Editing a minibinder against a DapH/DapD/GlmU-related protein

The starting design was a 78-residue, four-helix minibinder set against a DapH/DapD/GlmU-related protein from an uncultured Eubacterium species. None of the binders was made or assayed, so all structures and effects on binding are predictions.

Target sequence: MLPHGIKGVHISKNAVIGKGCTIFHHCTIGSNTFGDSKHTGSPIIGDNVFIGAGAIIIGGIRIGDNVRIGAGCIVSDDIPDNATVVMPKPVVIEHSSYRCNKYKLIK

Starting binder: SLAHRYQQVTERLAELSERAGLSDDEMDLLAQVLVAVHKGDPKKAERAIKRVRKILSDEDFREFMGIVNALRAAVAAQ

Backbone model:
């Protein structure tokens, strides 16, 4: 399913995409043609995969069933079934006491 | 955020591809440059960039290198 139509979505003709997938705008699902690459070829994507806006999936890799790929992720290795791919999150450091920050808009 | 910077990079790539009317093979080559940069493989990135230079106009190549450099900056900020 293409919730935003086909705007900016590139899918290589040799890519395989399973049933029930959701593909957001600006995604690239394409081949790796470098002969020295571990994953030459085109992606094989399983069923019920969610592909967030702007994700890039390149090479002869397997994306398992029920995978969620976060927006802007660049994926070039196999992803097992039921996994979620995300970009690194910010580190949150909690403090037990008040700290004054002149430029924060928090309270 | 890192995710926002990556999404901006990939959006710019998709817009360039649409504007330049790139074939499937040409788009795959551009995306492979971004993969090489993301994985920290500068030799592969440079080889792929040389091939991209041969298929894009001067104007489109300038924009493409802007995209590559934005991704390099995002990777360095990790």
């Amino acid at each position: 399913m293409l919730p935003h139509g086909i705007k900016g979505v590139h899918i290589s003709k040799n890519a395989v995409i399973g049933k029930g997938c959701t593909i957001f705008h600006h995604c690239t699902i394409g081949s790796n043609t470098f002969g020295d690459s571990k994953h030459t070829g085109s992606p094989i994507i399983g069923d019920n995969v969610f592909i967030g806006a702007g994700a890039i999936i390149i090479g002869g890799i397997r994306i398992g069933d029920n995978v969620r790929i976060g927006a802007g992720c660049i994926v070039s290795d196999d992803i097992p079934d039921n996994a979620t791919v995300v970009m690194p999150k910010p580190v949150v450091i909690e403090h037990s006491s008040y700290r004054c920050n002149k430029y924060k808009l928090i309270k | 955020s890192l995710a926002h910077r990556y999404q901006q990079v990939t959006e710019r790539l998709a817009e360039l591809s649409e504007r330049a009317g790139l074939s499937d093979d040409e788009m795959d080559l551009l995306a492979q440059v971004l993969v090489a940069v993301h994985k920290g493989d500068p030799k592969k990135a440079e080889r792929a960039i040389k091939r991209v230079r041969k298929i894009l106009s001067d104007e489109d190549f300038r924009e493409f290198m802007g995209i590559v450099n934005a991704l390099r900056a995002a990777v360095a900020a990790q």

Helix 1 of the binder lay along the target's His26, Gly54, Ile56 and Met87. Helix 2 hydrogen-bonded to the target's His10, Ser31 and Thr33 and covered its Ile58 and Ile74. Helix 3 reached the target loop bearing Phe34 and Asp36, while helix 4 touched the target's Ile74. Each mutant was built on, and compared with, the best design so far, called the incumbent. All edits refer to binder residues.

1. His38Asn raised predicted affinity. This helix 2 position packed against the target's Ile74 with either side chain, and the binder's Val35 gained contact with the target's Ser76. The smaller amide may have let the helix settle more comfortably. The mutant became the incumbent.

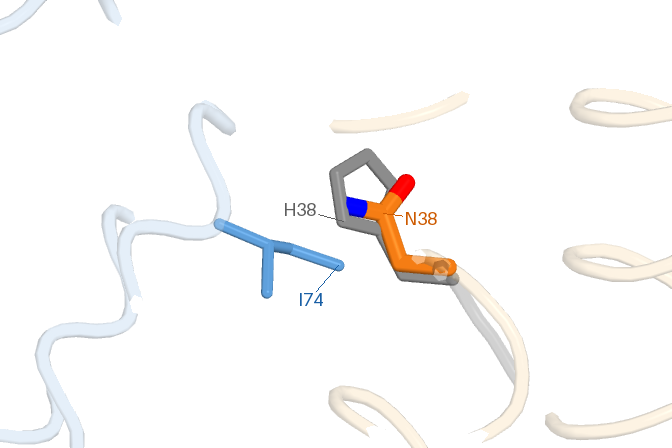
His38Asn beside the target's Ile74, with the old side chain gray, the new one orange and target residues blue. Throughout, dashed lines are the polar contacts of just the one model drawn; the text goes by what most predictions agree on, which may be fewer bonds.

2. Tyr6Gly lowered predicted affinity sharply. In helix 1, the tyrosine had covered the target's Gly72, Ile74 and Met87, a surface that glycine scarcely reached. The binder's Leu2 and Ala3 also lost their contacts, suggesting that the ring anchored this end of the helix.

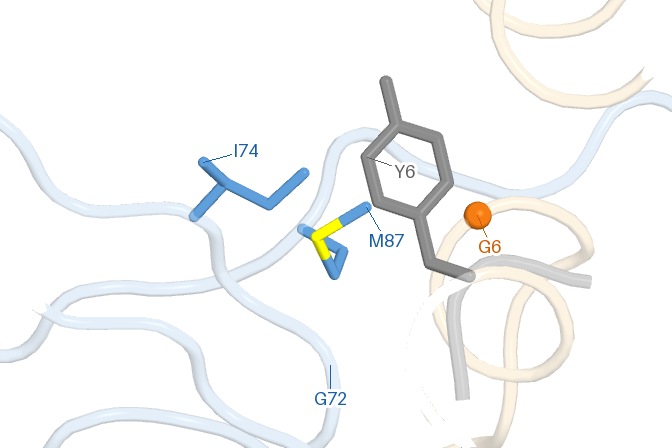
Tyr6Gly with the target's Gly72, Ile74 and Met87.

3. With Gln32Asn + Lys44His + Ala48Leu, predicted affinity rose. In helix 2, the binder's Asn32 kept the hydrogen bond to the target's Ser31 backbone and bonded to the target's own Asn32 in place of Thr33. In helix 3, His44 joined position 48 against the target's Phe34. Fuller burial of that ring may have outweighed a lost salt bridge between the binder's Lys39 and the target's Asp77. All three edits were carried forward, their separate contributions unknown.

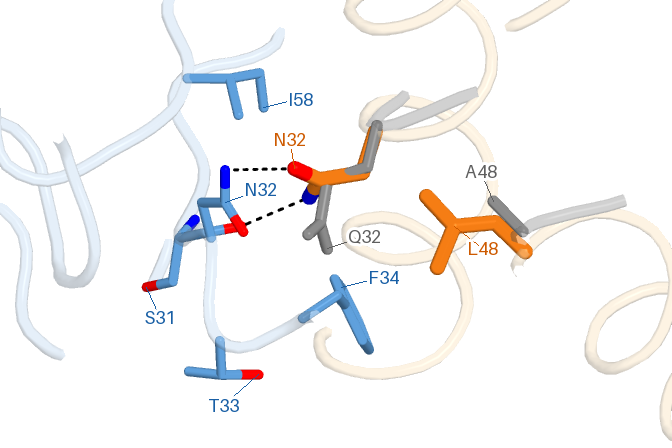
Gln32Asn and Ala48Leu with the target's Ser31, Asn32, Thr33 and Phe34.

4. Leu48Tyr caused predicted affinity to fall. Tyrosine still met the target's Phe34, but the binder's His44 left that ring and hydrogen-bonded to the target's Asp36. Leucine may simply have fitted better than a larger, rigid aromatic group, and it was retained.

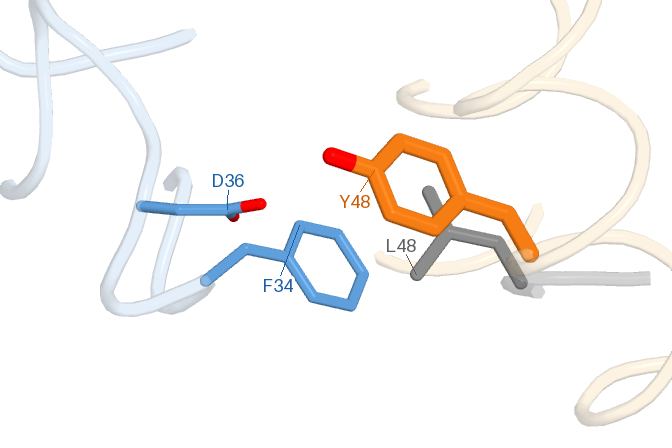
Leu48Tyr with the target's Phe34 and Asp36.

5. Val35Ile brought a large fall in predicted affinity. Valine in helix 2 had rested on the target's Ile58, and isoleucine reached Ile74 and Ser76 as well. Wider contact was no benefit here, perhaps because the extra methylene crowded an already snug site.

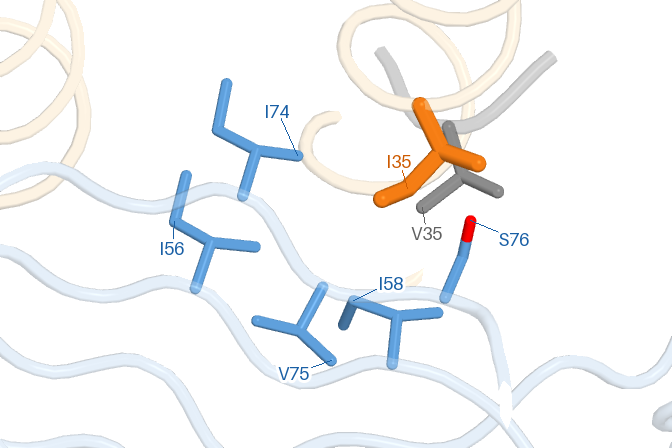
Val35Ile with the target's Ile58, Ile74 and Ser76.

6. Predicted affinity fell with Ala14Lys. The lysine in helix 1 kept alanine's contact with the target's His26 and added packing and a backbone hydrogen bond at the target's Gly8. The contacts did not explain the loss, although confining a flexible, charged side chain can be costly.

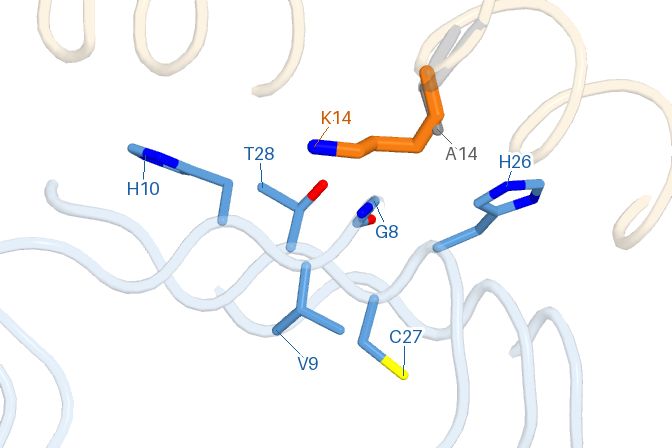
Ala14Lys with the target's Gly8 and His26.

7. Glu11Asp + Asp28Gly reduced predicted affinity. The shortened residue 11 only grazed the target's His26. In helix 2, glycine gave up Asp28's hydrogen bonds to the target's His10 and Ser31 backbone, along with its packing on Gly30. A new bond from the binder's Ser17 to that histidine evidently did not compensate. Either edit could have contributed.

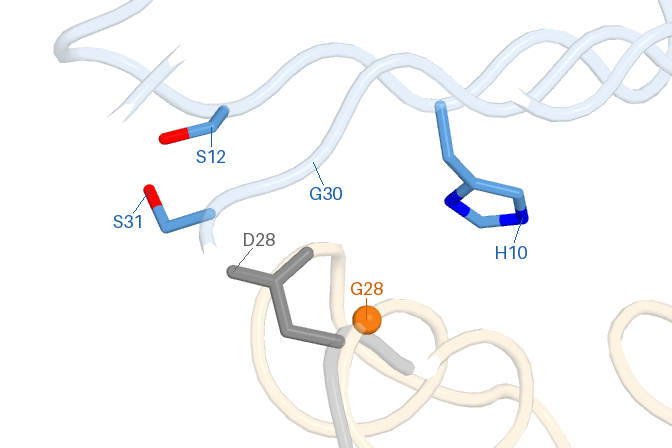
Asp28Gly with the target's His10, Gly30 and Ser31.

8. Glu11Ile increased predicted affinity. Both side chains packed from helix 1 onto the target's His26, so the gain probably came from chemistry: isoleucine can cover a histidine ring without drawing a carboxylate out of water. This mutant replaced the incumbent.

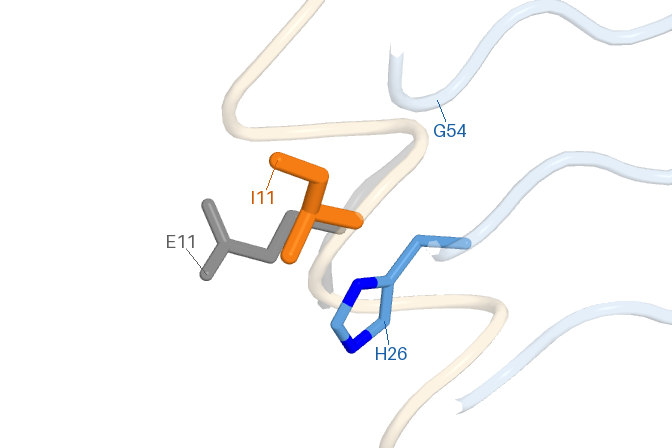
Glu11Ile with the target's His26 and Gly54.

9. For Gln7Glu + Leu13Ala, both in helix 1, predicted affinity rose. Glutamate packed on the target's Ala71 as glutamine had, while alanine gave up a marginal contact with the target's Ile56. The binder's His44 gained packing on the target's Asp36, but its Leu2, Asp24 and Met27 each lost an interaction. These shifts offered no clear explanation. Both edits entered the incumbent.

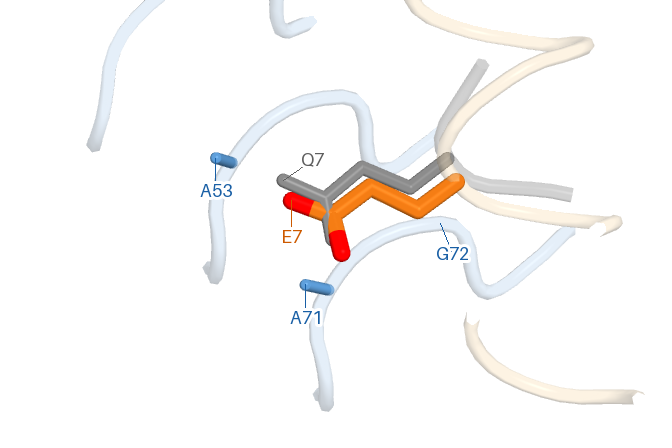
Gln7Glu with the target's Ala53, Ala71 and Gly72.

10. Leu29Tyr lowered predicted affinity. Both residues packed from helix 2 against the target's Phe34, but in the mutant the binder's His44 moved onto that ring and lost its hold on the target's Asp36. As at position 48, leucine appeared to suit this neighborhood better than tyrosine.

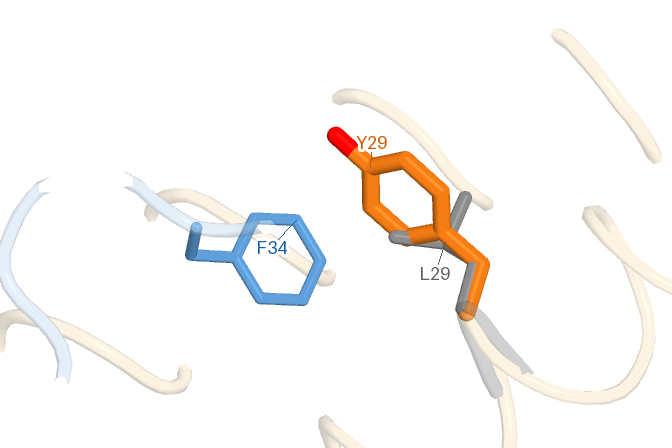
Leu29Tyr beside the target's Phe34.

11. Ala3Leu + Asn32Leu + Leu71Lys led to a fall in predicted affinity. The binder's Leu3 no longer held the target's Met87, and Leu32 reached the target's Ile58 but could not hydrogen-bond to Ser31. In helix 4, Lys71 only brushed the target's hydrophobic Ile74. The binder's Tyr6 also came away from the target's Ile74 and Met87. With so many changes, no single edit could be blamed.

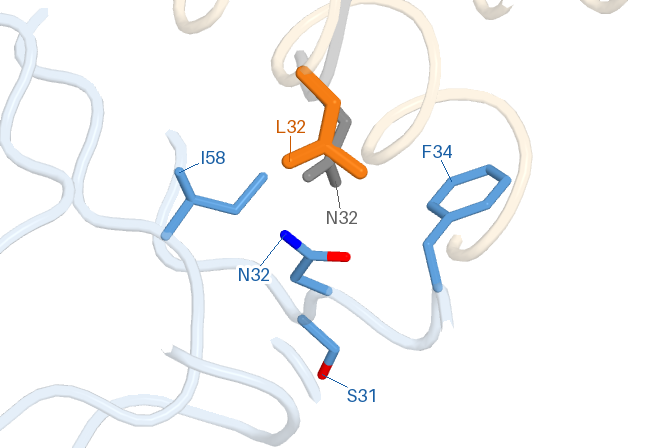
Asn32Leu with the target's Ser31, Asn32, Phe34 and Ile58.

12. Predicted affinity fell steeply with Met27Gly + Ala31Phe. These helix 2 positions had packed on the target's His10 and Ile58, respectively. The mutant could not be placed reliably on the target, so its contacts were unknown. Glycine may have weakened the helix, or phenylalanine may have been too bulky.

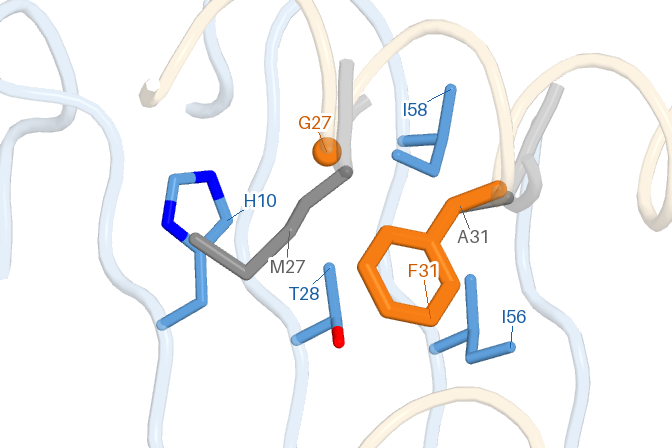
Met27Gly and Ala31Phe with the target's His10, Thr28, Ile56 and Ile58.

13. Asn32Gln + His44Lys, which restored two starting residues, decreased predicted affinity. Glutamine kept the hydrogen bond to the target's Ser31 backbone, and lysine replaced histidine's hydrogen bond and packing at the target's Asp36 with a salt bridge. Although these contacts looked reasonable, the result implied that the binder's Asn32, His44 or both were worth keeping.

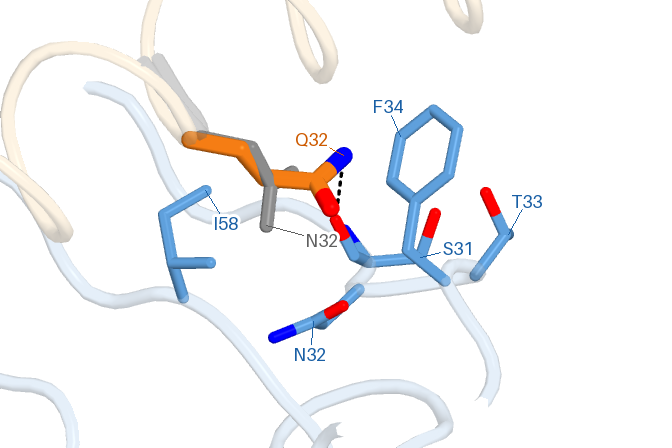
Asn32Gln with the target's Ser31, Asn32 and Phe34.

14. Ala31Leu produced a large drop in predicted affinity. Alanine had sat against the target's Ile58, whereas leucine met the target's Thr28 instead. Helix 2 probably passed too close to the target here to admit a big side chain, which would also fit the result of the mutant containing Phe31.

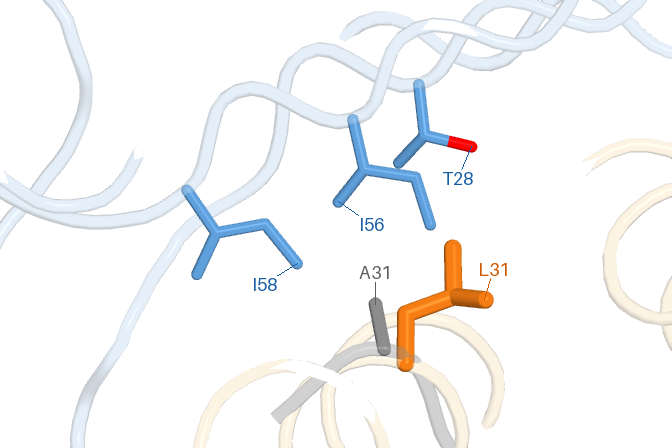
Ala31Leu with the target's Thr28, Ile56 and Ile58.

15. With Glu7His + Asn32Ala + His44Tyr, predicted affinity fell a long way. The binder's His7 gained a hydrogen bond to the target's Ala53 backbone, but Ala32 lost the one to Ser31. Tyr44 moved from the target's Asp36 to Gly35, and the salt bridge between the binder's Arg47 and that aspartate disappeared. A looser grip on this loop was a plausible cause, though the edits were not separated.

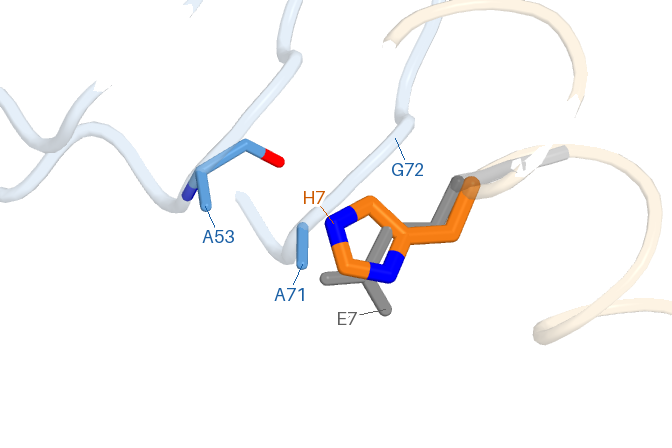
Glu7His with the target's Ala53, Ala71 and Gly72.

16. Asn32Met made predicted affinity fall. Methionine preserved the packing on the target's Asn32 and Phe34 but lost the hydrogen bond to its Ser31 backbone. Taken with the glutamine, leucine and alanine mutants, which all carried other edits, this suggested a preference for a short polar side chain.

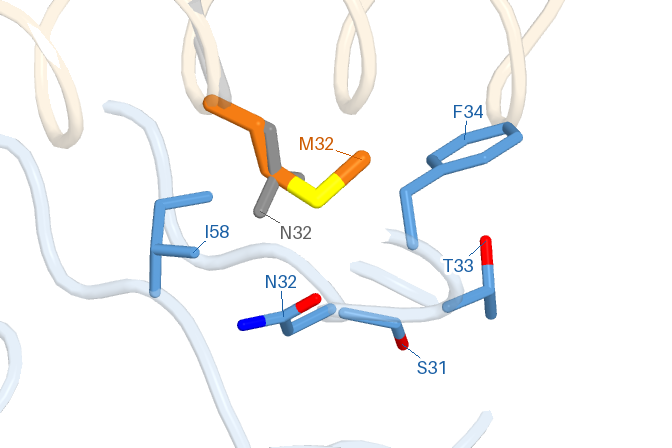
Asn32Met with the target's Ser31, Asn32 and Phe34.

17. Leu2Phe cut predicted affinity severely. At the start of helix 1, leucine had packed on the target's Pro88, while phenylalanine lay against Pro90. The ring may not have fitted the original site, although this shift alone hardly accounted for so large a loss.

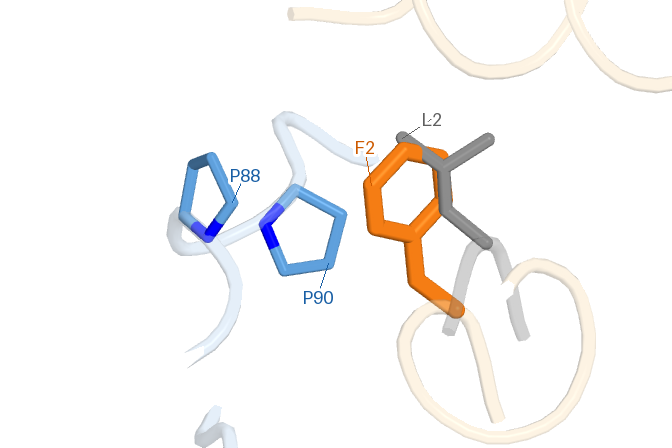
Leu2Phe with the target's Pro88 and Pro90.

The best design was the ninth mutant, carrying Gln7Glu + Glu11Ile + Leu13Ala + Gln32Asn + His38Asn + Lys44His + Ala48Leu. Its interface was modelled with confidence, and its predicted affinity stood far above that of the starting design.

Final binder: SLAHRYEQVTIRAAELSERAGLSDDEMDLLANVLVAVNKGDPKHAERLIKRVRKILSDEDFREFMGIVNALRAAVAAQ

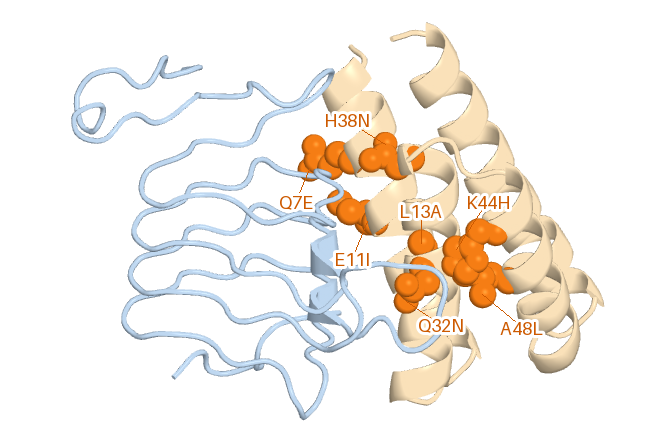
The final complex, with the target pale blue, the binder pale orange and side chains that differ from the start as orange spheres.

For this target, the predictions favored close fit over added bulk. Against the target's Ile58, the binder needed a small Ala31 and a compact Val35, with Asn38 preferred to histidine beside the target's Ile74. Helix 1 did best with Leu2 on the target's Pro88, the Tyr6 ring over Ile74 and Met87, and nonpolar Ile11 and Ala14 at His26. The binder's Thr10, never varied, hydrogen-bonded to the target's Gly54 backbone.

Along the target loop from Ser31 to Asp36, the predictions favored a mixed surface: the binder's Asp28 and Asn32 for backbone hydrogen bonds, Leu29 and Leu48 around the target's Phe34, and His44 and Arg47 at its Asp36. Support for Asp28 and His44 came only from combined edits, and Arg47 was never varied. The changes to avoid were larger side chains at binder positions 2, 31 and 35, loss of the ring at 6, lysine at 14, tyrosine at 29 or 48, and a nonpolar residue at 32.